# Minibinder recognition of an IPExxxVDY family protein

The target was an IPExxxVDY family protein, or possibly one domain of it, from a Crocinitomicaceae bacterium.

Target sequence: MKYHLEEEYEYDFELFGISTHEKDYRLCWAINNSLKISLERTSEDVELIFPHQKEKYGKFPVFKFEQNEGLDVYYLVGNKWENSQLIEEQKHVDFFLMIQSNHETKNKIILSKLKEIPFVLSAYEINVKELKSKENLIF

Starting minibinder, 63 residues: MTLEEFIEIVERATRGAKSDEEKRELVRDIVLDEKKINPDLDAAEVFEEFDISVEEAEALLNQ

This is the structural model for those sequences.
Amino acid sequence: MKYHLEEEYEYDFELFGISTHEKDYRLCWAINNSLKISLERTSEDVELIFPHQKEKYGKFPVFKFEQNEGLDVYYLVGNKWENSQLIEEQKHVDFFLMIQSNHETKNKIILSKLKEIPFVLSAYEINVKELKSKENLIF
Amino acid sequence: MTLEEFIEIVERATRGAKSDEEKRELVRDIVLDEKKINPDLDAAEVFEEFDISVEEAEALLNQ
């Protein structure tokens, strides 16, 4: 049983995929300037073991920012580490931007601002609930 | 990008480090990566800002 009725709140965030050749720290800086937020590297990367691939390992950076007493939370998460991907069905994505908020997120405005960053090759909105690997975004 | 802006970038990218040693490791990785892209970066000044010794900075930059 892979689909949980009670888990609608776990996946109640907006998700954007970002493709870029730049390093995580430069993208983080550009997003901070563009969205007027203050993402910072967290103490824990997302670490995964892929049991059916000879225990293949992945370690993905996470940057986080909270505002409005924790009601608005932003994450920038790497999708690629060596030959591993956090979300394998999104292999063209280099980073995810995740936005959890009790308020309307204005997704079209967010997307427009991401696309204005000069070194962002592409950005698009992703329907989290359709991802097979969506559990990897719960950390 | 100014040097001061880059120092802030490094601070934010290393904020989560669990120890001074982990922070220095992250700083070393970021500065060396940036130097490949931006050869004009005053990497020695950045290393000094993050308490990496002059001797280590010279070794890393002269590899």

The site combined a target helix bearing Y25, R26 and W29 with loops bearing K23 and E40 through E44. The binder's first two helices met the target helix, while the end of its helix 1 and the following loop lay along target residues 40 to 44.

All structures and effects described here are unverified predictions from a structural model. Each variant was made from the working design, the best so far, and compared with it.

## 1. A13L

The A13L variant was predicted to underperform the working design by a wide margin. In helix 1, binder A13 had only grazed target Y25, R41 and F63. With leucine, the model could not place the binder reliably, perhaps because a branched side chain fitted this space poorly.

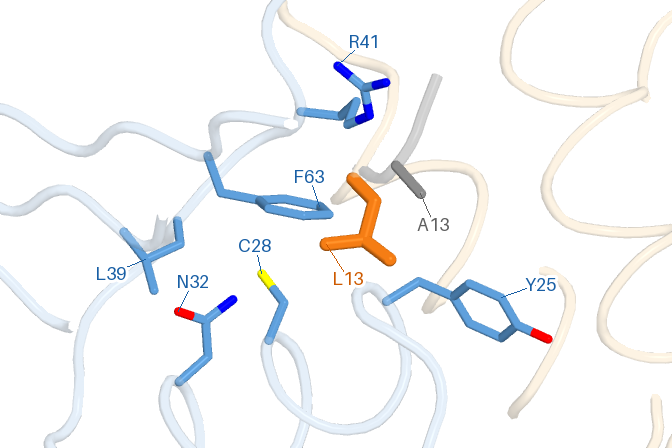
A13L near target Y25, R41 and F63, with the old side chain gray, the new one orange and target residues blue. The close-ups each come from a single predicted structure, whose polar contacts are dashed; the text counts only contacts that most of the models share.

## 2. E5R

With E5R, modelled binding was much weaker. Binder E5, early in helix 1, had made only glancing contact with target W29, and the charge reversal left no dependable binding arrangement. So slight a contact did not explain the loss.

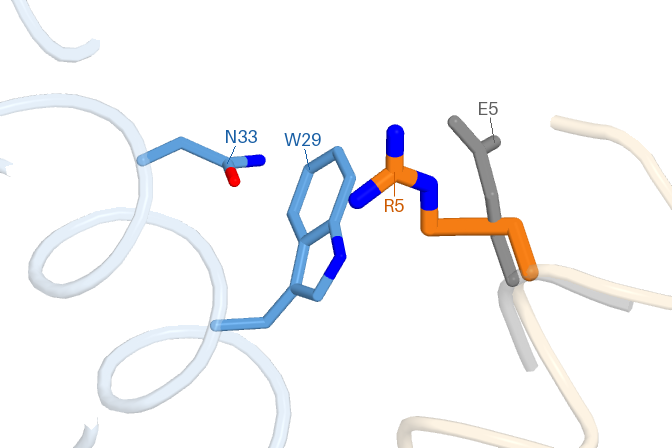
E5R near target W29 and N33.

## 3. F6L, R15G, K18E and D33E

Given F6L, R15G, K18E and D33E, the variant was expected to roughly equal the working design. Binder E33 preserved the salt bridge to target K23. However, G15 gave up the bridge to target E40, E18 put a like charge beside target E44, and L6 lost a faint contact with target Y25. Elsewhere, binder M1 shifted from target W29 to R26, and binder E5 settled against W29. The two loop salt bridges appeared dispensable, although compensation was possible. None of these substitutions was kept.

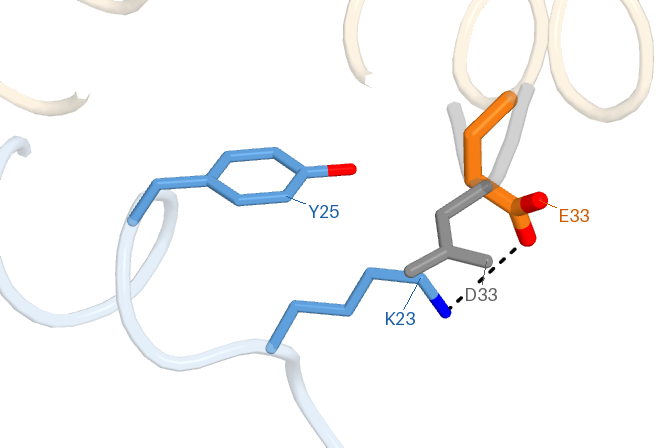
D33E beside target K23 and Y25.

## 4. D33S

The predicted effect of D33S on affinity was detrimental. In helix 2, binder D33 had rested against target K23 and formed a salt bridge with it. Serine instead hydrogen-bonded to target Y25, apparently a poor exchange for the charge pair.

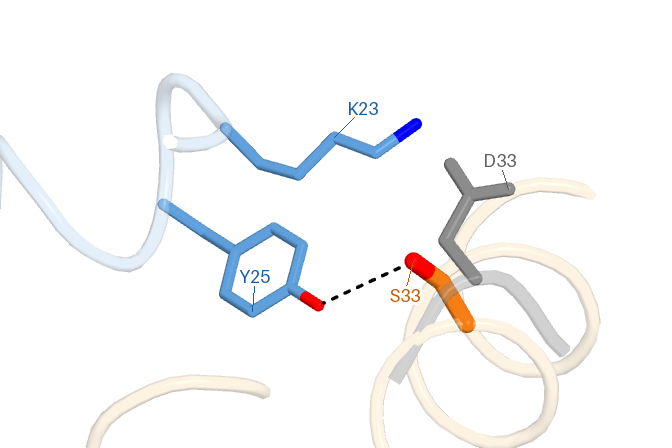
D33S beside target K23 and Y25.

## 5. E34L

E34L gave a far looser binder in the prediction. Binder E34, in helix 2, had lain against target Y25, hydrogen-bonded to it twice, once involving backbone, and paired with target R26. Leucine could supply neither side-chain hydrogen bonds nor charge, which probably explained why no convincing complex emerged.

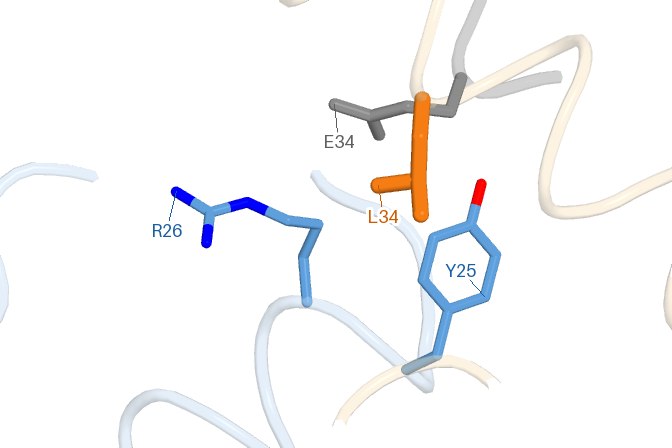
E34L beside target Y25 and R26.

## 6. A13K, K18N, L26Q and D33E

With A13K, K18N, L26Q and D33E, predicted binding deteriorated sharply. The binder's placement became uncertain. Lysine at 13 may have brought an unwelcome charge near target R41 and F63. Yet N18 also removed the charge that had paired with target E44, and Q26 made a residue near target R41 polar, so no single cause could be assigned.

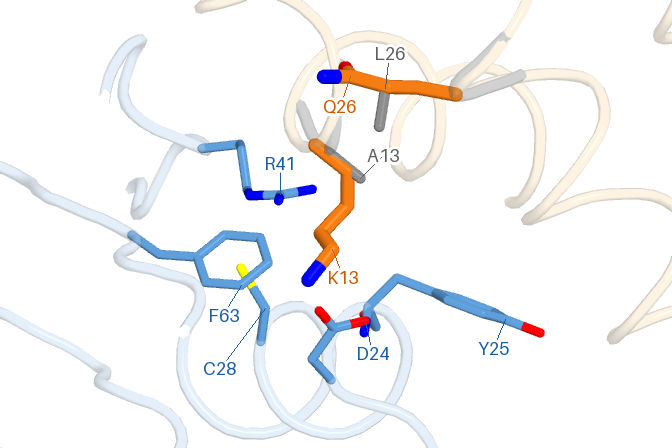
A13K and L26Q overlaid on the earlier pose, near target Y25, R41 and F63.

## 7. I9V, R12G, R15E and E34N

The variant carrying I9V, R12G, R15E and E34N was predicted to underperform badly. It had no reliable bound position. The substitutions shortened the side chain against target Y25 and W29, removed both arginines paired with target E40, and neutralized the partner of target R26. Any of these could have contributed.

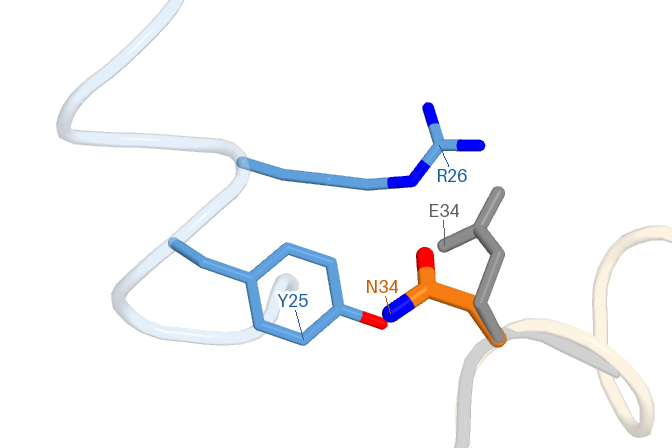
E34N overlaid on the earlier pose, beside target Y25 and R26.

## 8. E5S

The E5S variant was modelled to bind less strongly than the working design. As with arginine, the complex became uncertain, though the penalty was smaller. Glutamate's charge or helix-forming tendency may have mattered, since its light touch on target W29 offered little explanation.

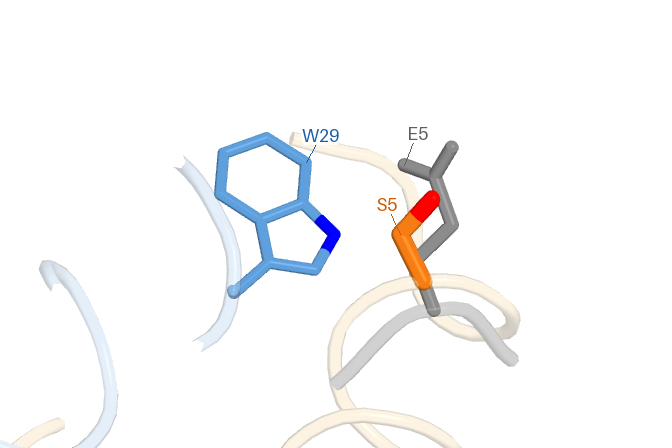
E5S near target W29.

## 9. M1Q, I9T, K18R and E34Y

Given M1Q, I9T, K18R and E34Y, the variant was expected to fall far short of the working design. No trustworthy complex was obtained. Although R18 conserved charge, Q1 and T9 put polar groups where nonpolar ones had met target W29, and Y34 removed the acid facing target R26. Their effects could not be separated.

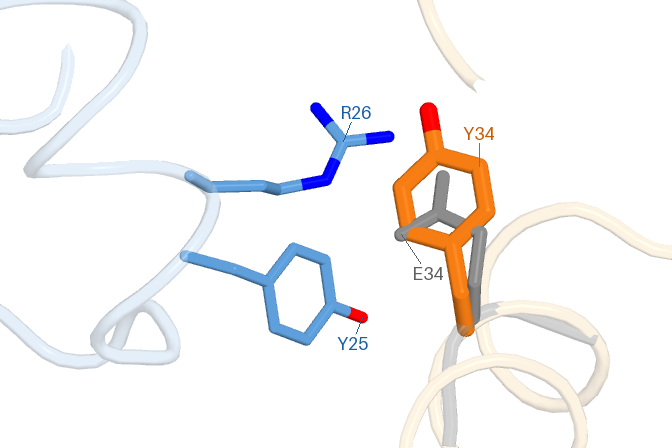
E34Y overlaid on the earlier pose, beside target Y25 and R26.

## 10. I9Y

The predicted effect of I9Y on affinity was strongly detrimental. Binder I9, in helix 1, had nestled against the rings of target Y25 and W29. Tyrosine left the docking unresolved, suggesting too little room for another ring.

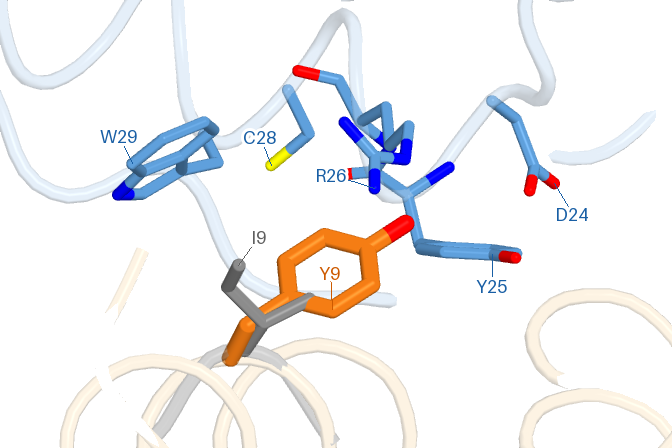
I9Y overlaid on the earlier pose, near target Y25, C28 and W29.

## 11. R12H, T14W, R15Y and E34I

Together, R12H, T14W, R15Y and E34I gave a much looser binder in the model. The variant found no clear seat on the target. Three rings had been introduced near target E40 and R41, and the side chains paired with target E40 and R26 were gone. Given the E34L result, losing that glutamate might have sufficed.

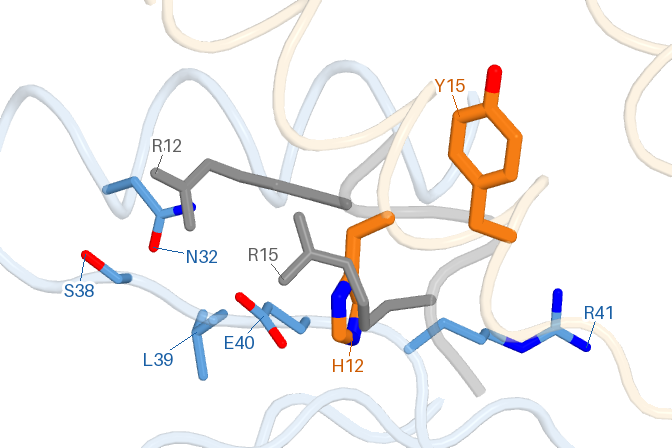
R12H and R15Y overlaid on the earlier pose, near target L39, E40 and R41.

## 12. G16H

With G16H, predicted binding improved greatly. Binder G16, in the loop after helix 1, had formed a backbone-to-backbone hydrogen bond with target R41. Histidine replaced this with a hydrogen bond to target E40 and close contact with target S43. A ring able both to donate a hydrogen bond and to cover surface seemed well suited to this polar loop. The variant became the working design.

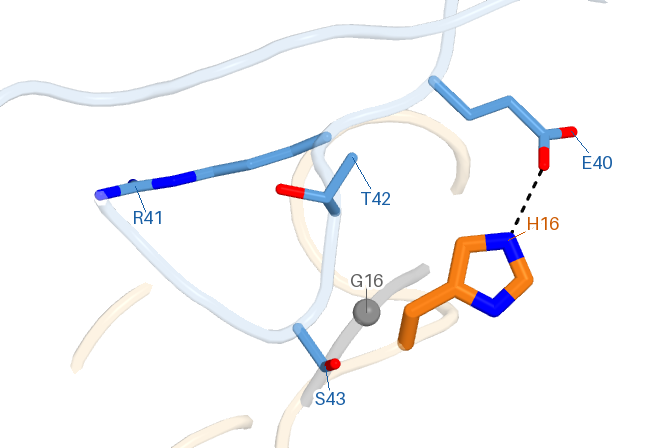
G16H along target E40, R41, T42 and S43.

## 13. M1L, R12K, I30D and D33W

The variant with M1L, R12K, I30D and D33W was predicted to underperform the working design. Binder L1 preserved contact with target R26 and W29. K12 lost the salt bridge to target E40 but hydrogen-bonded to target S38, and W33 spread over target E22, K23 and Y25. D30 took over the bridge to target K23, yet sat near the like charge of target D24. That repulsion, or an acid replacing isoleucine against target Y25, may have outweighed the new contacts.

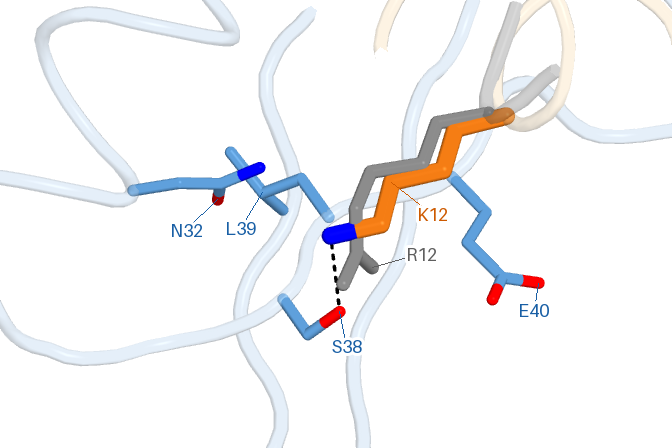
R12K near target S38, L39 and E40.

## 14. I9V, H16G, D33S and E48A

With I9V, H16G, D33S and E48A, modelled binding was weaker than that of the working design. Binder V9 still reached target Y25 and W29, and position 48 stayed off the interface. G16 regained its backbone bond to target R41 but surrendered histidine's contacts, while S33 traded target K23 for Y25. The decline agreed with the earlier single substitutions at 16 and 33.

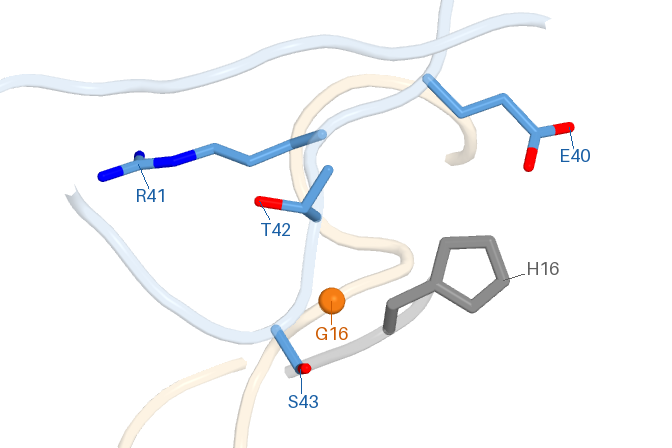
H16G along target E40, R41, T42 and S43.

## 15. A13M

Given A13M, the variant was expected to surpass the working design. Where alanine had just brushed target R41, methionine reached target Y25, C28 and F63. Binder E5, F6 and I9 also gained contacts with target W29, Y25 and C28, respectively. A flexible, unbranched chain could presumably enter a hydrophobic recess that had not accommodated leucine, though leucine was tested before H16 was present. A13M was carried forward.

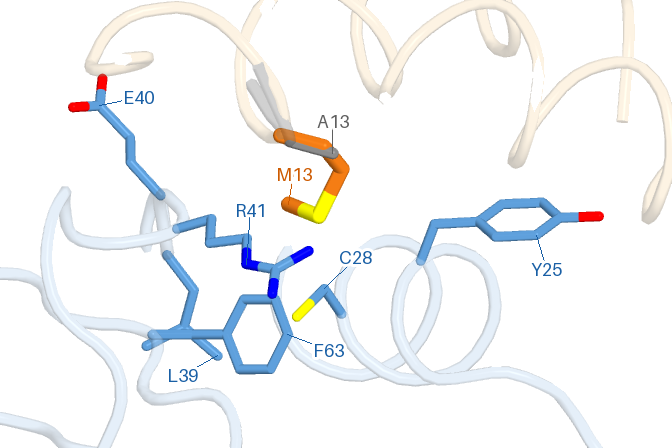
A13M among target Y25, C28, R41 and F63.

## 16. M1D, R12N, H16Y and I37Y

The combined effect of M1D, R12N, H16Y and I37Y on predicted affinity was severely detrimental. The binder could no longer be positioned with confidence. D1 placed a charge by target W29, N12 and Y16 altered two partners of target E40, and Y37 added bulk by target R26. The responsible substitution remained unidentified.

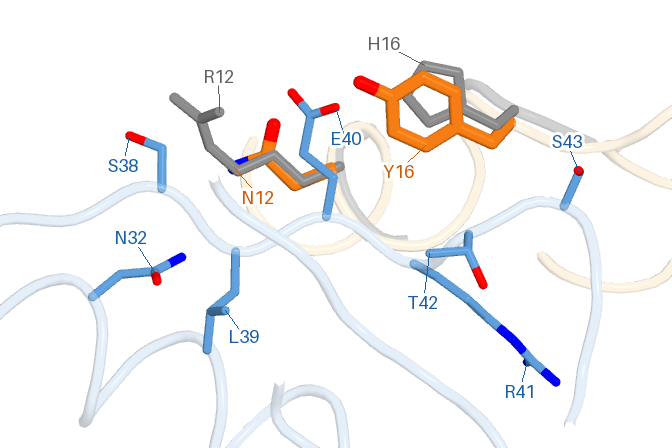
H16Y and R12N overlaid on the earlier pose, near target E40, R41 and S43.

## 17. E11R, R12L, N38Q and A57G

E11R, R12L, N38Q and A57G together gave a tighter binder in the prediction. Binder L12 lost the salt bridge to target E40 but still lay against that residue and kept the backbone hydrogen bond to target R41. Binder H16 gained close contact with target E40 as binder R15 lost it, retaining only its salt bridge. Q38 skimmed target R26, while R11 and G57 made no lasting contact. The fit around target E40 may have improved, but no substitution could be credited alone. All four entered the working design.

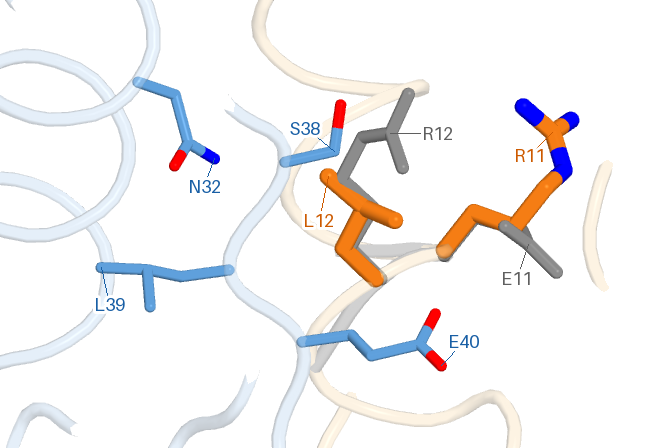
R12L and E11R near target S38, L39 and E40.

## 18. R15F

With R15F, predicted binding held about steady. Phenylalanine in this binder loop gave up the salt bridge to target E40 and only grazed that residue. As with the earlier variant containing glycine here, the charge pair seemed to add little. R15 was retained.

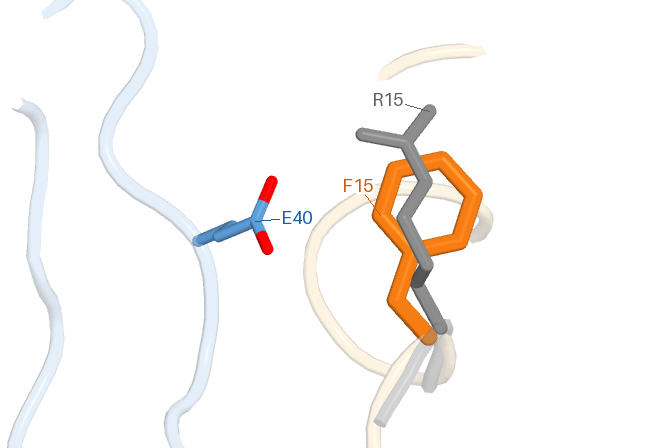
R15F near target E40.

## The final design

The best design overall was variant 17, which carried E11R, R12L, A13M, G16H, N38Q and A57G. It had a confidently modelled interface and was predicted to bind far better than the starting design.

Final sequence: MTLEEFIEIVRLMTRHAKSDEEKRELVRDIVLDEKKIQPDLDAAEVFEEFDISVEEGEALLNQ

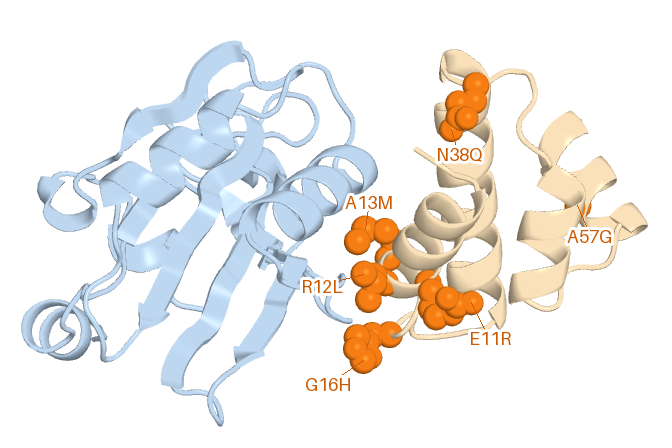
The final complex, with the target pale blue, the binder pale orange and side chains that differ from the start shown as orange spheres.

## What the target wants from a binder

The predictions favored a closely fitted nonpolar surface against target Y25, C28, W29 and F63. Binder position 9 suited isoleucine and position 13 the flexible methionine, with M1, F6 and I30 surrounding them. Tyrosine at 9 and leucine at 13 were both strongly disfavored, so hydrophobicity alone was not enough.

Among polar contacts, the predictions favored glutamate at binder 34, facing target Y25 and R26, and histidine at binder 16, against target E40 and S43. Every variant lacking E34 fared much worse. An acid at binder 33, beside target K23, was preferred to serine, although the final model showed close contact there without a salt bridge. Glutamate at binder 5 was also best kept, for unclear reasons.

The salt bridges from binder 12, 15 and 18 appeared less important. Position 12 accepted leucine while keeping its backbone bond to target R41, and position 15 tolerated an uncharged residue. On these predictions, a designer should avoid crowding position 9, placing leucine at 13 or giving up E34 or H16, and should not count on extra charge pairs along the target's acidic loop.